Researcher: The target is a bacterial SD-repeat containing protein B domain-containing protein: MTYIRALTISTICMLLPIKASLAHTPFMACFDNTDGTITCNGEFSDGTSGAWVDMQVIDDNGGIIYKGKMDENGEYTFTIPDKTFTVIFDAGPGHVVKEKSSNIIE

The starting design is a 78-residue minibinder: DKELAERLRELMKRKRKEFPKDFNRIMQKILVKILAGGAEKVPQIFEEFFKELGGSEFAKYLRELYEDVKEIVREIQQ

The two are predicted to dock like this:
Amino acid sequence: MTYIRALTISTICMLLPIKASLAHTPFMACFDNTDGTITCNGEFSDGTSGAWVDMQVIDDNGGIIYKGKMDENGEYTFTIPDKTFTVIFDAGPGHVVKEKSSNIIE
Amino acid sequence: DKELAERLRELMKRKRKEFPKDFNRIMQKILVKILAGGAEKVPQIFEEFFKELGGSEFAKYLRELYEDVKEIVREIQQ
């Protein structure tokens, strides 16, 4: 019992500390334009724009509401769906950012 | 840095209510650049926006935002 719990805690701790490795980490922020649309911006930690990165807006069941790419300015604008949704910035494995509608819409 | 990100998101939420709507897109671009680049990039980020917008109607809002962001950075670095 005690040794099993100790091994579990040790394993979790060994997975935690990777913030020091920031070479190409994606970031996204989305905001409600108050005209029925939302605009998201994407950028990487090395200053690279999120331009042309794959974008999806999905419902709670994983169904695709919108699919597209960020534009040349690293922006993606979409009409607010009539349901809860999640915005996905997908720059590839290990480089995915998600933002839930509850964090965007007031 | 999670504390910086949280405080900046709170600041931007307040400023969206105070500033003209057409400045909100600019504020969001600034936010994402600071989140990506970190606190040490704040002066460079604002310098680039001042170069583009310093002669426009947005210049005063950009100056006010910069002072508020500098205060947040200073408080975190104590």
């Amino acid at each position: 019992m005690t040794y099993i719990r100790a091994l579990t805690i040790s394993t979790i701790c060994m997975l935690l500390p990777i913030k020091a490795s920031l070479a190409h980490t994606p970031f996204m922020a989305c905001f409600d334009n108050t005209d029925g649309t939302i605009t998201c911006n994407g950028e990487f930690s090395d200053g690279t724009s999120g331009a042309w990165v794959d974008m999806q807006v999905i419902d709670d069941n994983g169904g695709i509401i919108y699919k597209g790419k960020m534009d040349e300015n690293g922006e993606y604008t979409f009409t607010i769906p009539d349901k809860t949704f999640t915005v996905i910035f997908d720059a590839g494995p290990g480089h995915v950012v998600k933002e839930k509608s509850s964090n965007i819409i007031e | 840095d999670k504390e910086l990100a949280e405080r900046l998101r709170e600041l931007m939420k307040r400023k969206r209510k105070e500033f003209p709507k057409d400045f909100n897109r600019i504020m969001q671009k600034i936010l994402v650049k600071i989140l990506a680049g970190g606190a040490e990039k704040v002066p460079q980020i604002f310098e680039e926006f001042f170069k583009e917008l310093g002669g426009s109607e947005f210049a005063k809002y950009l100056r006010e935002l910069y002072e508020d962001v500098k205060e947040i950075v200073r408080e975190i670095q104590q």

How does it sit on the target?

Modeller: Every structure and outcome here is a computed prediction, with no laboratory measurement. The binder's second helix lies across the target's strands. Its Gln28 hydrogen-bonds to the target's backbone and Asn41, while Leu31, Val32, Leu35 and Ala36 cover a patch around target Phe27 and Ala29. Binder Arg25 and Lys33 form salt bridges with target Glu75 and Glu43, respectively. From the first helix, Arg16 reaches target Phe31 and Glu106.

Researcher: Where does a variant with leucine in place of Ala36 stand relative to the start?

Modeller: Behind it in predicted binding. Alanine fits against target Phe27 and Glu43, whereas the leucine variant cannot be placed reliably. There may be room only for a small side chain.

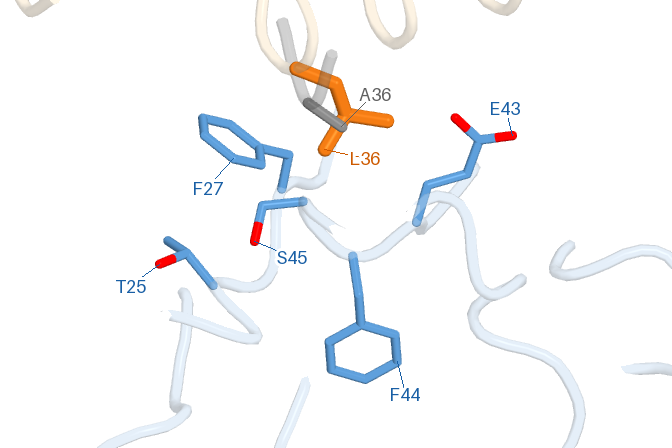
Leucine in place of Ala36, with the old side chain gray, the new one orange and target residues, including Phe27 and Glu43, blue. In every panel, a dashed line is a polar contact in that particular model; the description keeps to bonds found in a majority of the models.

Researcher: Does the binder gain or lose affinity with isoleucine in place of Arg25?

Modeller: Neither; predicted affinity is about the same, so the start remains the running best. The salt bridge to target Glu75 gives way to packing against target Phe31 and Glu75, possibly an even trade.

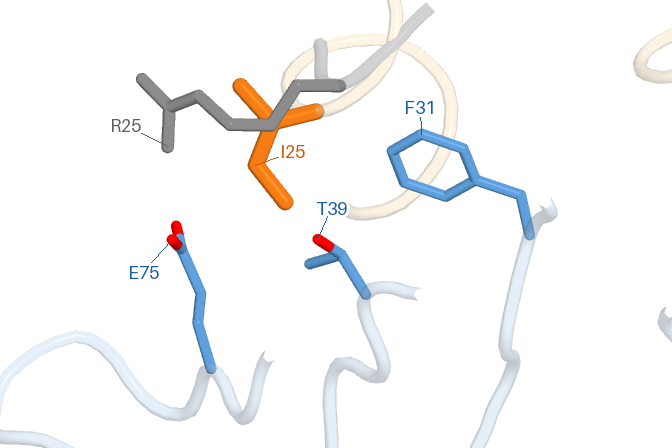
Isoleucine in place of Arg25, with target Phe31, Thr39 and Glu75.

Researcher: Judge arginine in place of Leu35: does binding drop?

Modeller: Yes, it is predicted to drop. Leucine rests on target Phe27, and with arginine no dependable binding arrangement emerges. A charged group is probably a poor cover for this hydrophobic spot.

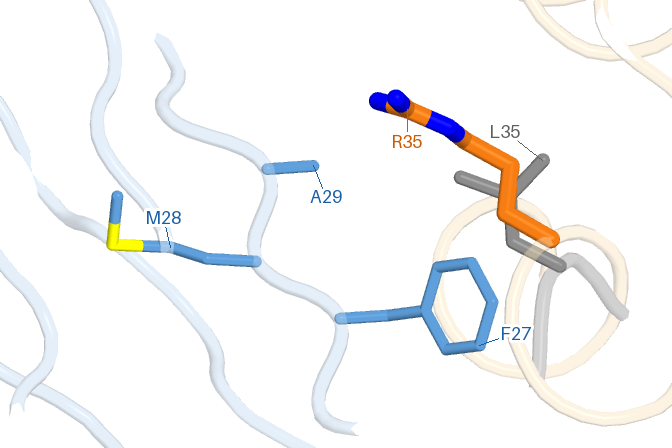
Arginine in place of Leu35, with target Phe27, Met28 and Ala29.

Researcher: Can a variant with lysine in place of Ala36 out-bind the running best?

Modeller: No, it is predicted to fall short. Lysine might seem a partner for target Glu43, which alanine touches, but the binder's position becomes uncertain. As with leucine, crowding is the likely problem.

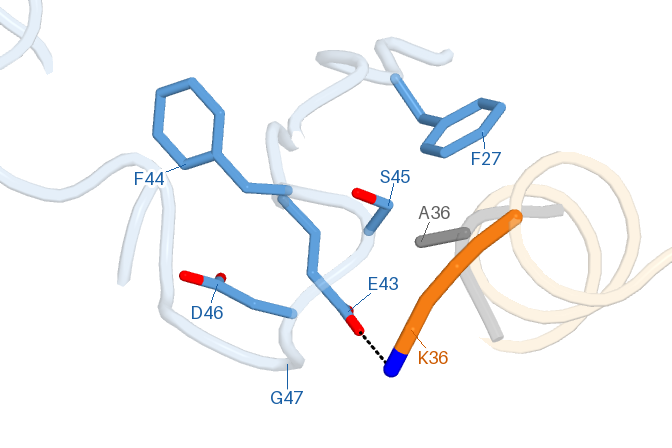
Lysine in place of Ala36, with target Phe27, Glu43 and Asp46.

Researcher: Would tyrosine in place of Lys29 tighten or loosen the grip?

Modeller: Loosen it, by prediction. Lysine only grazes target Asn41 and Glu75, and the tyrosine variant has no trustworthy placement, so the contacts leave the loss unexplained.

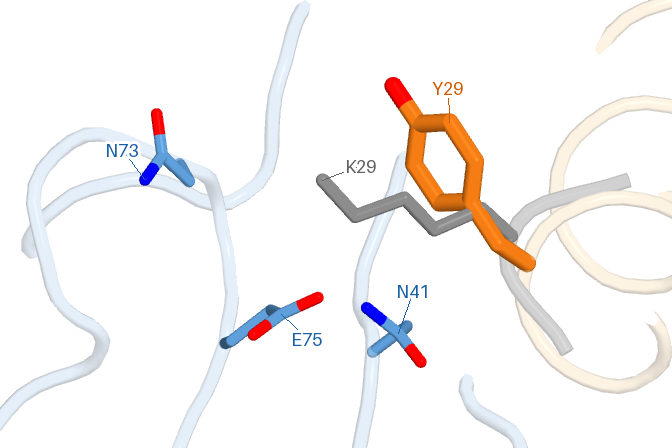
Tyrosine in place of Lys29, with target Asn41, Asn73 and Glu75.

Researcher: Where does tryptophan in place of Leu31 put the binder?

Modeller: Far ahead in predicted binding, and this variant becomes the running best. Leucine touches only target Ala29, while the broad indole ring also reaches target Phe31 and Ile105, plausibly burying more hydrophobic surface. Binder Arg9 gains a hydrogen bond to the backbone of target Asn103 and lies against that residue and target Ile105. These gains apparently outweigh the losses, which include the salt bridge from binder Arg16 to target Glu106.

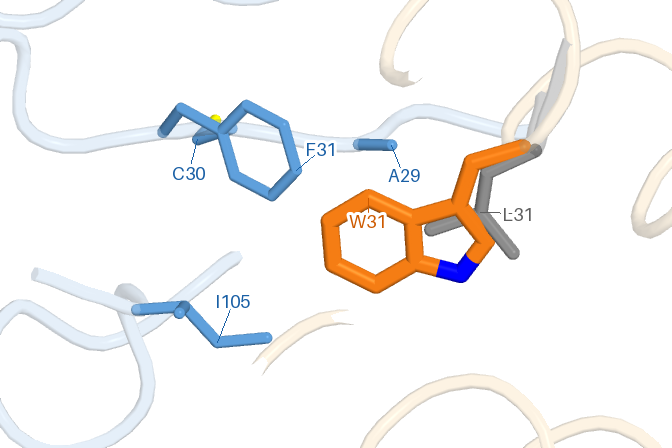
Tryptophan in place of Leu31, with target Ala29, Phe31 and Ile105.

Researcher: Tell me whether asparagine in place of Gln28 gains or loses affinity.

Modeller: It loses predicted affinity, so glutamine stays. The shorter amide keeps hydrogen bonds to the target's Ala29 backbone and Asn41, but loses the one to its Thr39 backbone. Binder Arg9 and Lys13 also leave target Ile105, and binder Met12 leaves target Phe31. In this design, asparagine may seat the first helix less well.

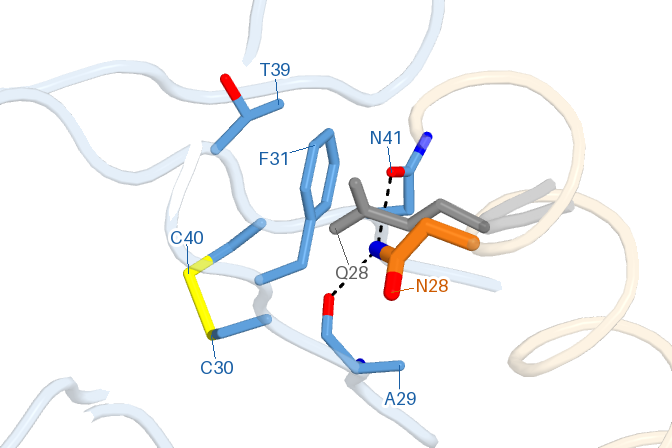
Asparagine in place of Gln28, with target Ala29, Thr39 and Asn41.

Researcher: Take glutamate in place of Lys2, asparagine in place of Gln28 and leucine in place of Trp31 together. Does binding drop?

Modeller: No, predicted binding climbs, and all three substitutions enter the running best. Position 2 has no lasting target contact before or after. Asn28 again bonds to the target's Ala29 backbone and Asn41, while Leu31 keeps only target Ala29. Binder Arg9 moves its hydrogen bond from the backbone of target Asn103 to that of target Met28, and binder Asn24 regains target Phe31. No single substitution can take the credit, but positions 28 and 31 are about a helical turn apart, so what suits one may depend on the other.

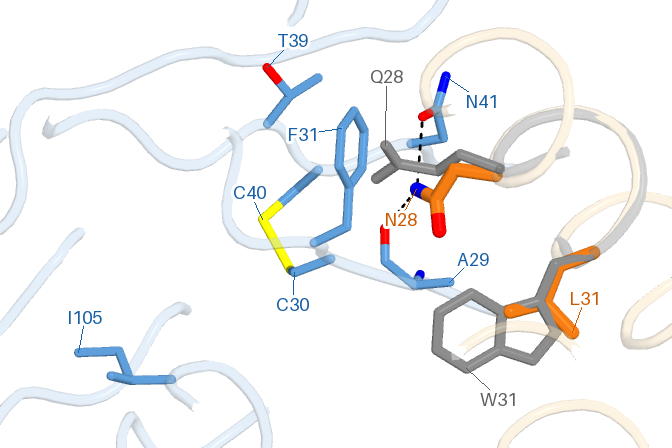
Asparagine in place of Gln28 and leucine in place of Trp31, with target Ala29, Phe31, Asn41 and Ile105.

Researcher: Can a variant with leucine in place of Phe19, proline in place of Lys21 and histidine in place of Phe58 out-bind the running best?

Modeller: No, it roughly ties in the predictions and is not kept. Positions 19 and 58 make no consistent target contact either way. The hydrogen bond from Lys21 to target Thr34 disappears, as does a salt bridge from binder Lys29 to target Glu75, suggesting that neither is essential.

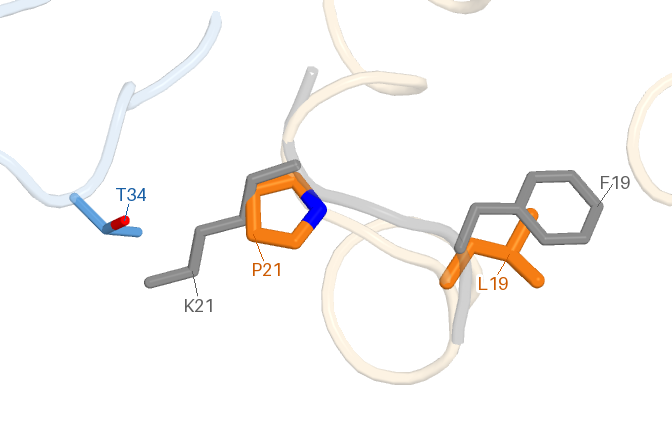
Proline in place of Lys21 and leucine in place of Phe19, with target Thr34.

Researcher: Would methionine in place of Arg16 tighten or loosen the grip?

Modeller: Tighten it, as modelled, and Met16 is carried forward. Arginine lies against target Phe31 and pairs with target Glu106; methionine keeps only the Phe31 contact. A flexible, nonpolar side chain may suit that ring well enough to outweigh the lost salt bridge.

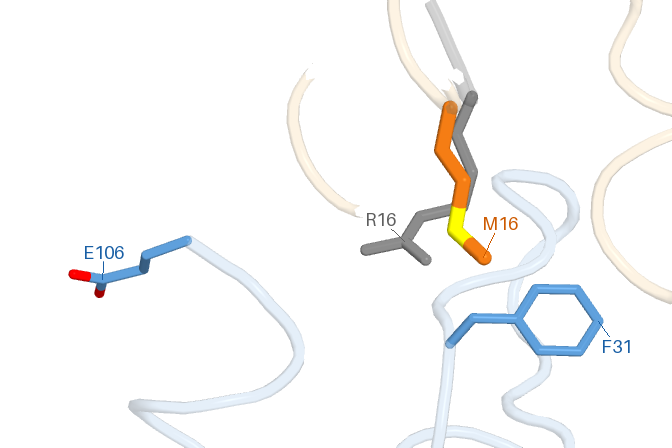
Methionine in place of Arg16, with target Phe31 and Glu106.

Researcher: Where does a variant stand with aspartate in place of Met16, isoleucine in place of Asn24 and isoleucine in place of Leu35?

Modeller: Far behind the running best in predicted binding. Met16 and Asn24 touch target Phe31, and Leu35 touches target Phe27, but the variant finds no convincing fit. A carboxylate beside an aromatic ring is one suspect, though the three effects cannot be separated.

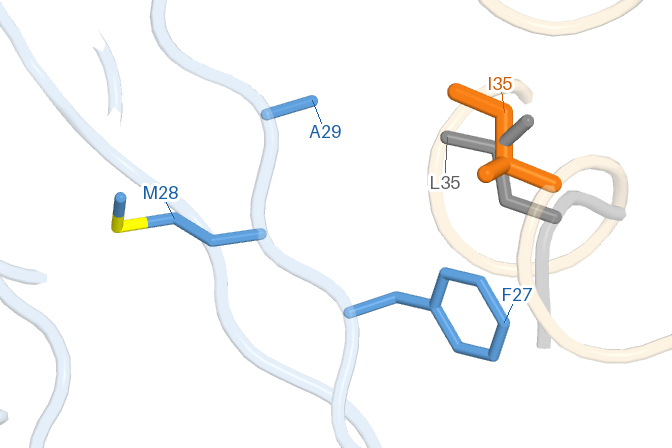
Isoleucine in place of Leu35, with target Phe27, Met28 and Ala29.

Researcher: Is affinity gained or lost with valine in place of Leu31?

Modeller: A great deal of predicted affinity is lost. Leucine sits against target Ala29, which the shorter valine scarcely reaches. Binder Arg9 also gives up the backbone of target Met28 for contacts with target Glu99 and Asn103. Position 31 seems to need at least leucine's reach.

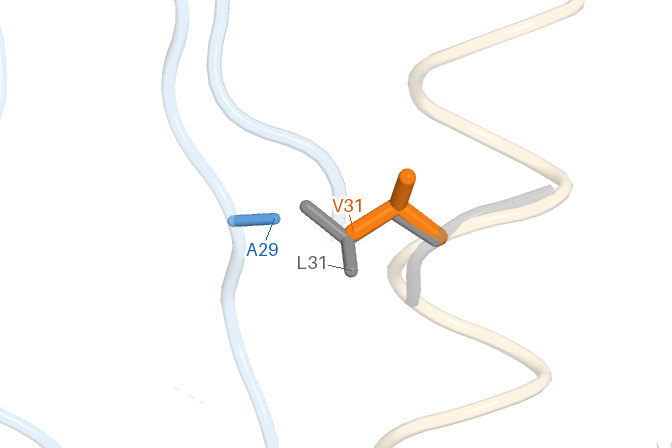
Valine in place of Leu31, with target Ala29.

Researcher: Judge valine in place of Lys33: does binding drop?

Modeller: Yes, modelled binding drops sharply. Valine cannot keep lysine's salt bridge to target Glu43 and hardly meets that residue. The binder shifts, and its Lys29 pairs with the glutamate instead, which suggests that Lys33 helps hold the helix in register.

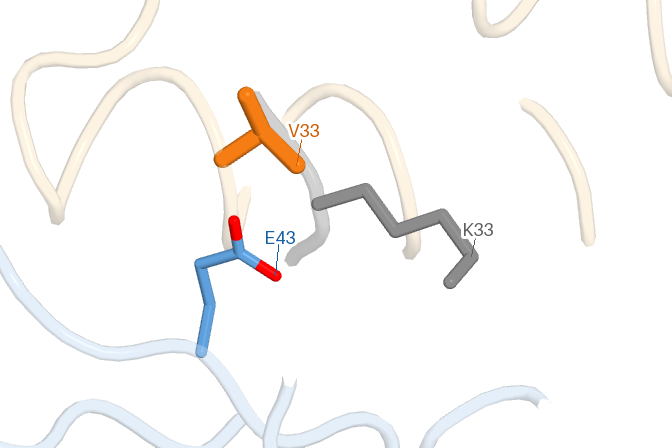
Valine in place of Lys33, with target Glu43 and the old binder laid onto the new pose.

Researcher: With proline in place of Asn24, valine in place of Leu31 and isoleucine in place of Val32, can the variant out-bind the running best?

Modeller: No, it is expected to fall far short. Proline still touches target Phe31, but Val31 only brushes target Ala29. Ile32 keeps target Phe27 and Met28 and gains target Ala29, while losing target Asn41, Gly42 and Glu43. Val31 is very costly alone, so the other substitutions' share is unclear.

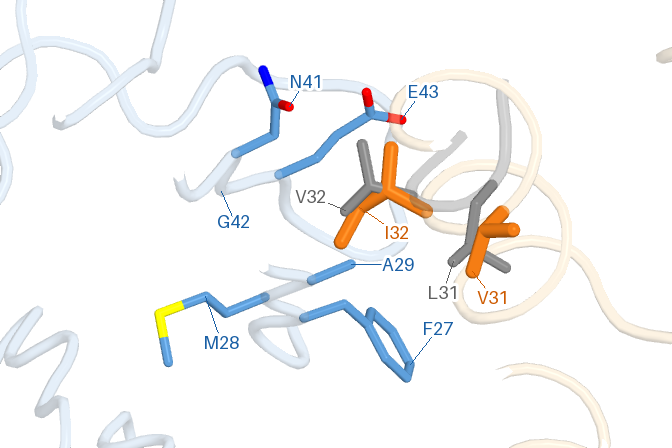
Isoleucine in place of Val32 and valine in place of Leu31, with target Phe27, Ala29, Asn41 and Glu43.

Researcher: Would phenylalanine in place of Arg9 tighten or loosen the grip?

Modeller: Loosen it greatly, by prediction. The ring settles against target Ala29 and Ile105 but cannot replace arginine's hydrogen bond to the backbone of target Met28. That polar link appears to be worth more than the added packing.

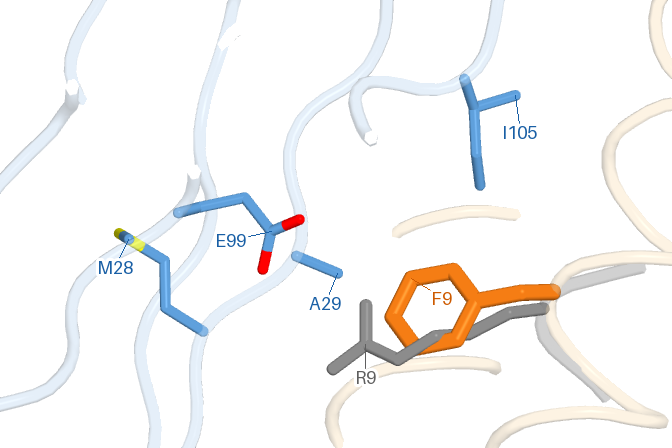
Phenylalanine in place of Arg9, with target Met28, Ala29 and Ile105.

Researcher: Where do arginine in place of Lys13, glutamate in place of Lys21 and leucine in place of Ala36 leave the binder?

Modeller: Far behind the running best in computed binding. The two lysines only skim target Asn103 and Thr34, while Ala36 nestles against target Phe27 and Glu43. The variant's placement is unreliable. Leu36 probably contributes, given its earlier cost alone, but the others may too.

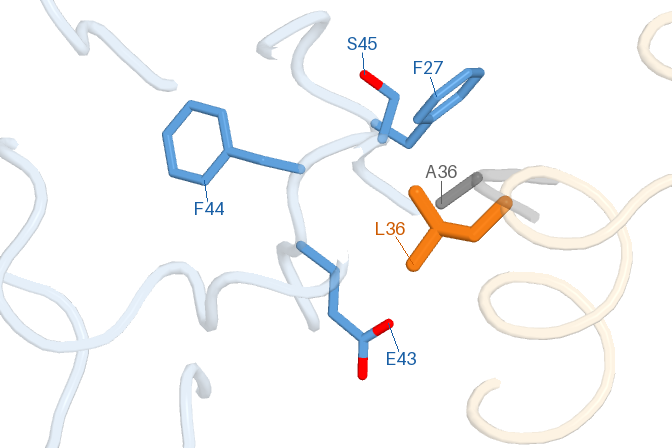
Leucine in place of Ala36, with target Phe27, Glu43, Phe44 and Ser45.

Researcher: Does a variant with histidine in place of Asn28 gain or lose affinity?

Modeller: It loses predicted affinity heavily. Asparagine bonds to the target's Ala29 backbone and Asn41, whereas histidine yields no well-defined complex. Its rigid ring may not fit where either amide can form those bonds.

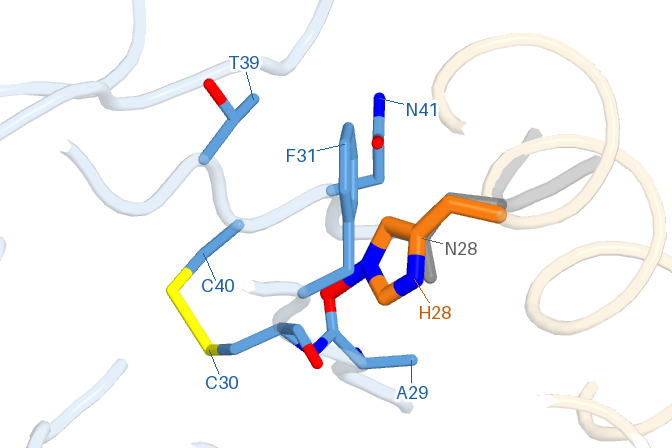
Histidine in place of Asn28, with target Ala29, Phe31 and Asn41.

Researcher: Does binding drop with isoleucine in place of Lys13?

Modeller: Yes, it is predicted to drop, so lysine stays. Lysine makes only glancing contact with target Asn103, and isoleucine has no regular partner, while binder Lys21 gains a hydrogen bond to target Thr34. These changes do not explain the loss.

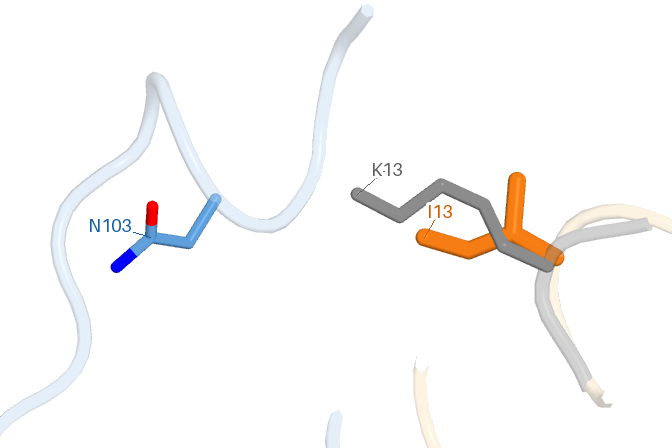
Isoleucine in place of Lys13, with target Asn103.

Researcher: Which design is best overall?

Modeller: The one with glutamate in place of Lys2, methionine in place of Arg16 and asparagine in place of Gln28, predicted to bind far better than the start: DEELAERLRELMKRKMKEFPKDFNRIMNKILVKILAGGAEKVPQIFEEFFKELGGSEFAKYLRELYEDVKEIVREIQQ

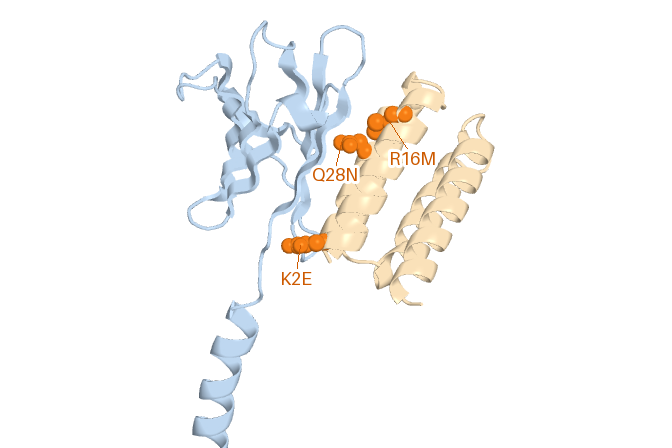
The whole final complex, with the target pale blue, the binder pale orange and the side chains that differ from the start as orange spheres.

Researcher: What does this target want from a binder?

Modeller: The predictions favor a helix laid across the target's strands, with closely fitted nonpolar side chains: Leu31 on target Ala29, and Val32, Leu35 and a small Ala36 around target Phe27. From the neighboring helix, methionine at position 16 suits target Phe31.

They also favor polar anchors: an amide at position 28 for the target's Ala29 backbone and Asn41, Arg9 for the backbone of target Met28, and Lys33 for target Glu43. Positions 28 and 31 seem best chosen together, since tryptophan does well with glutamine, while the best design pairs leucine with asparagine, alongside Glu2.

They disfavor bulk at binder position 36, arginine at 35, valine at 31, histidine at 28 and nonpolar replacements for Arg9 or Lys33. Tyrosine at 29 and isoleucine at 13 also cost predicted affinity, so even a position with little target contact is not necessarily free to change.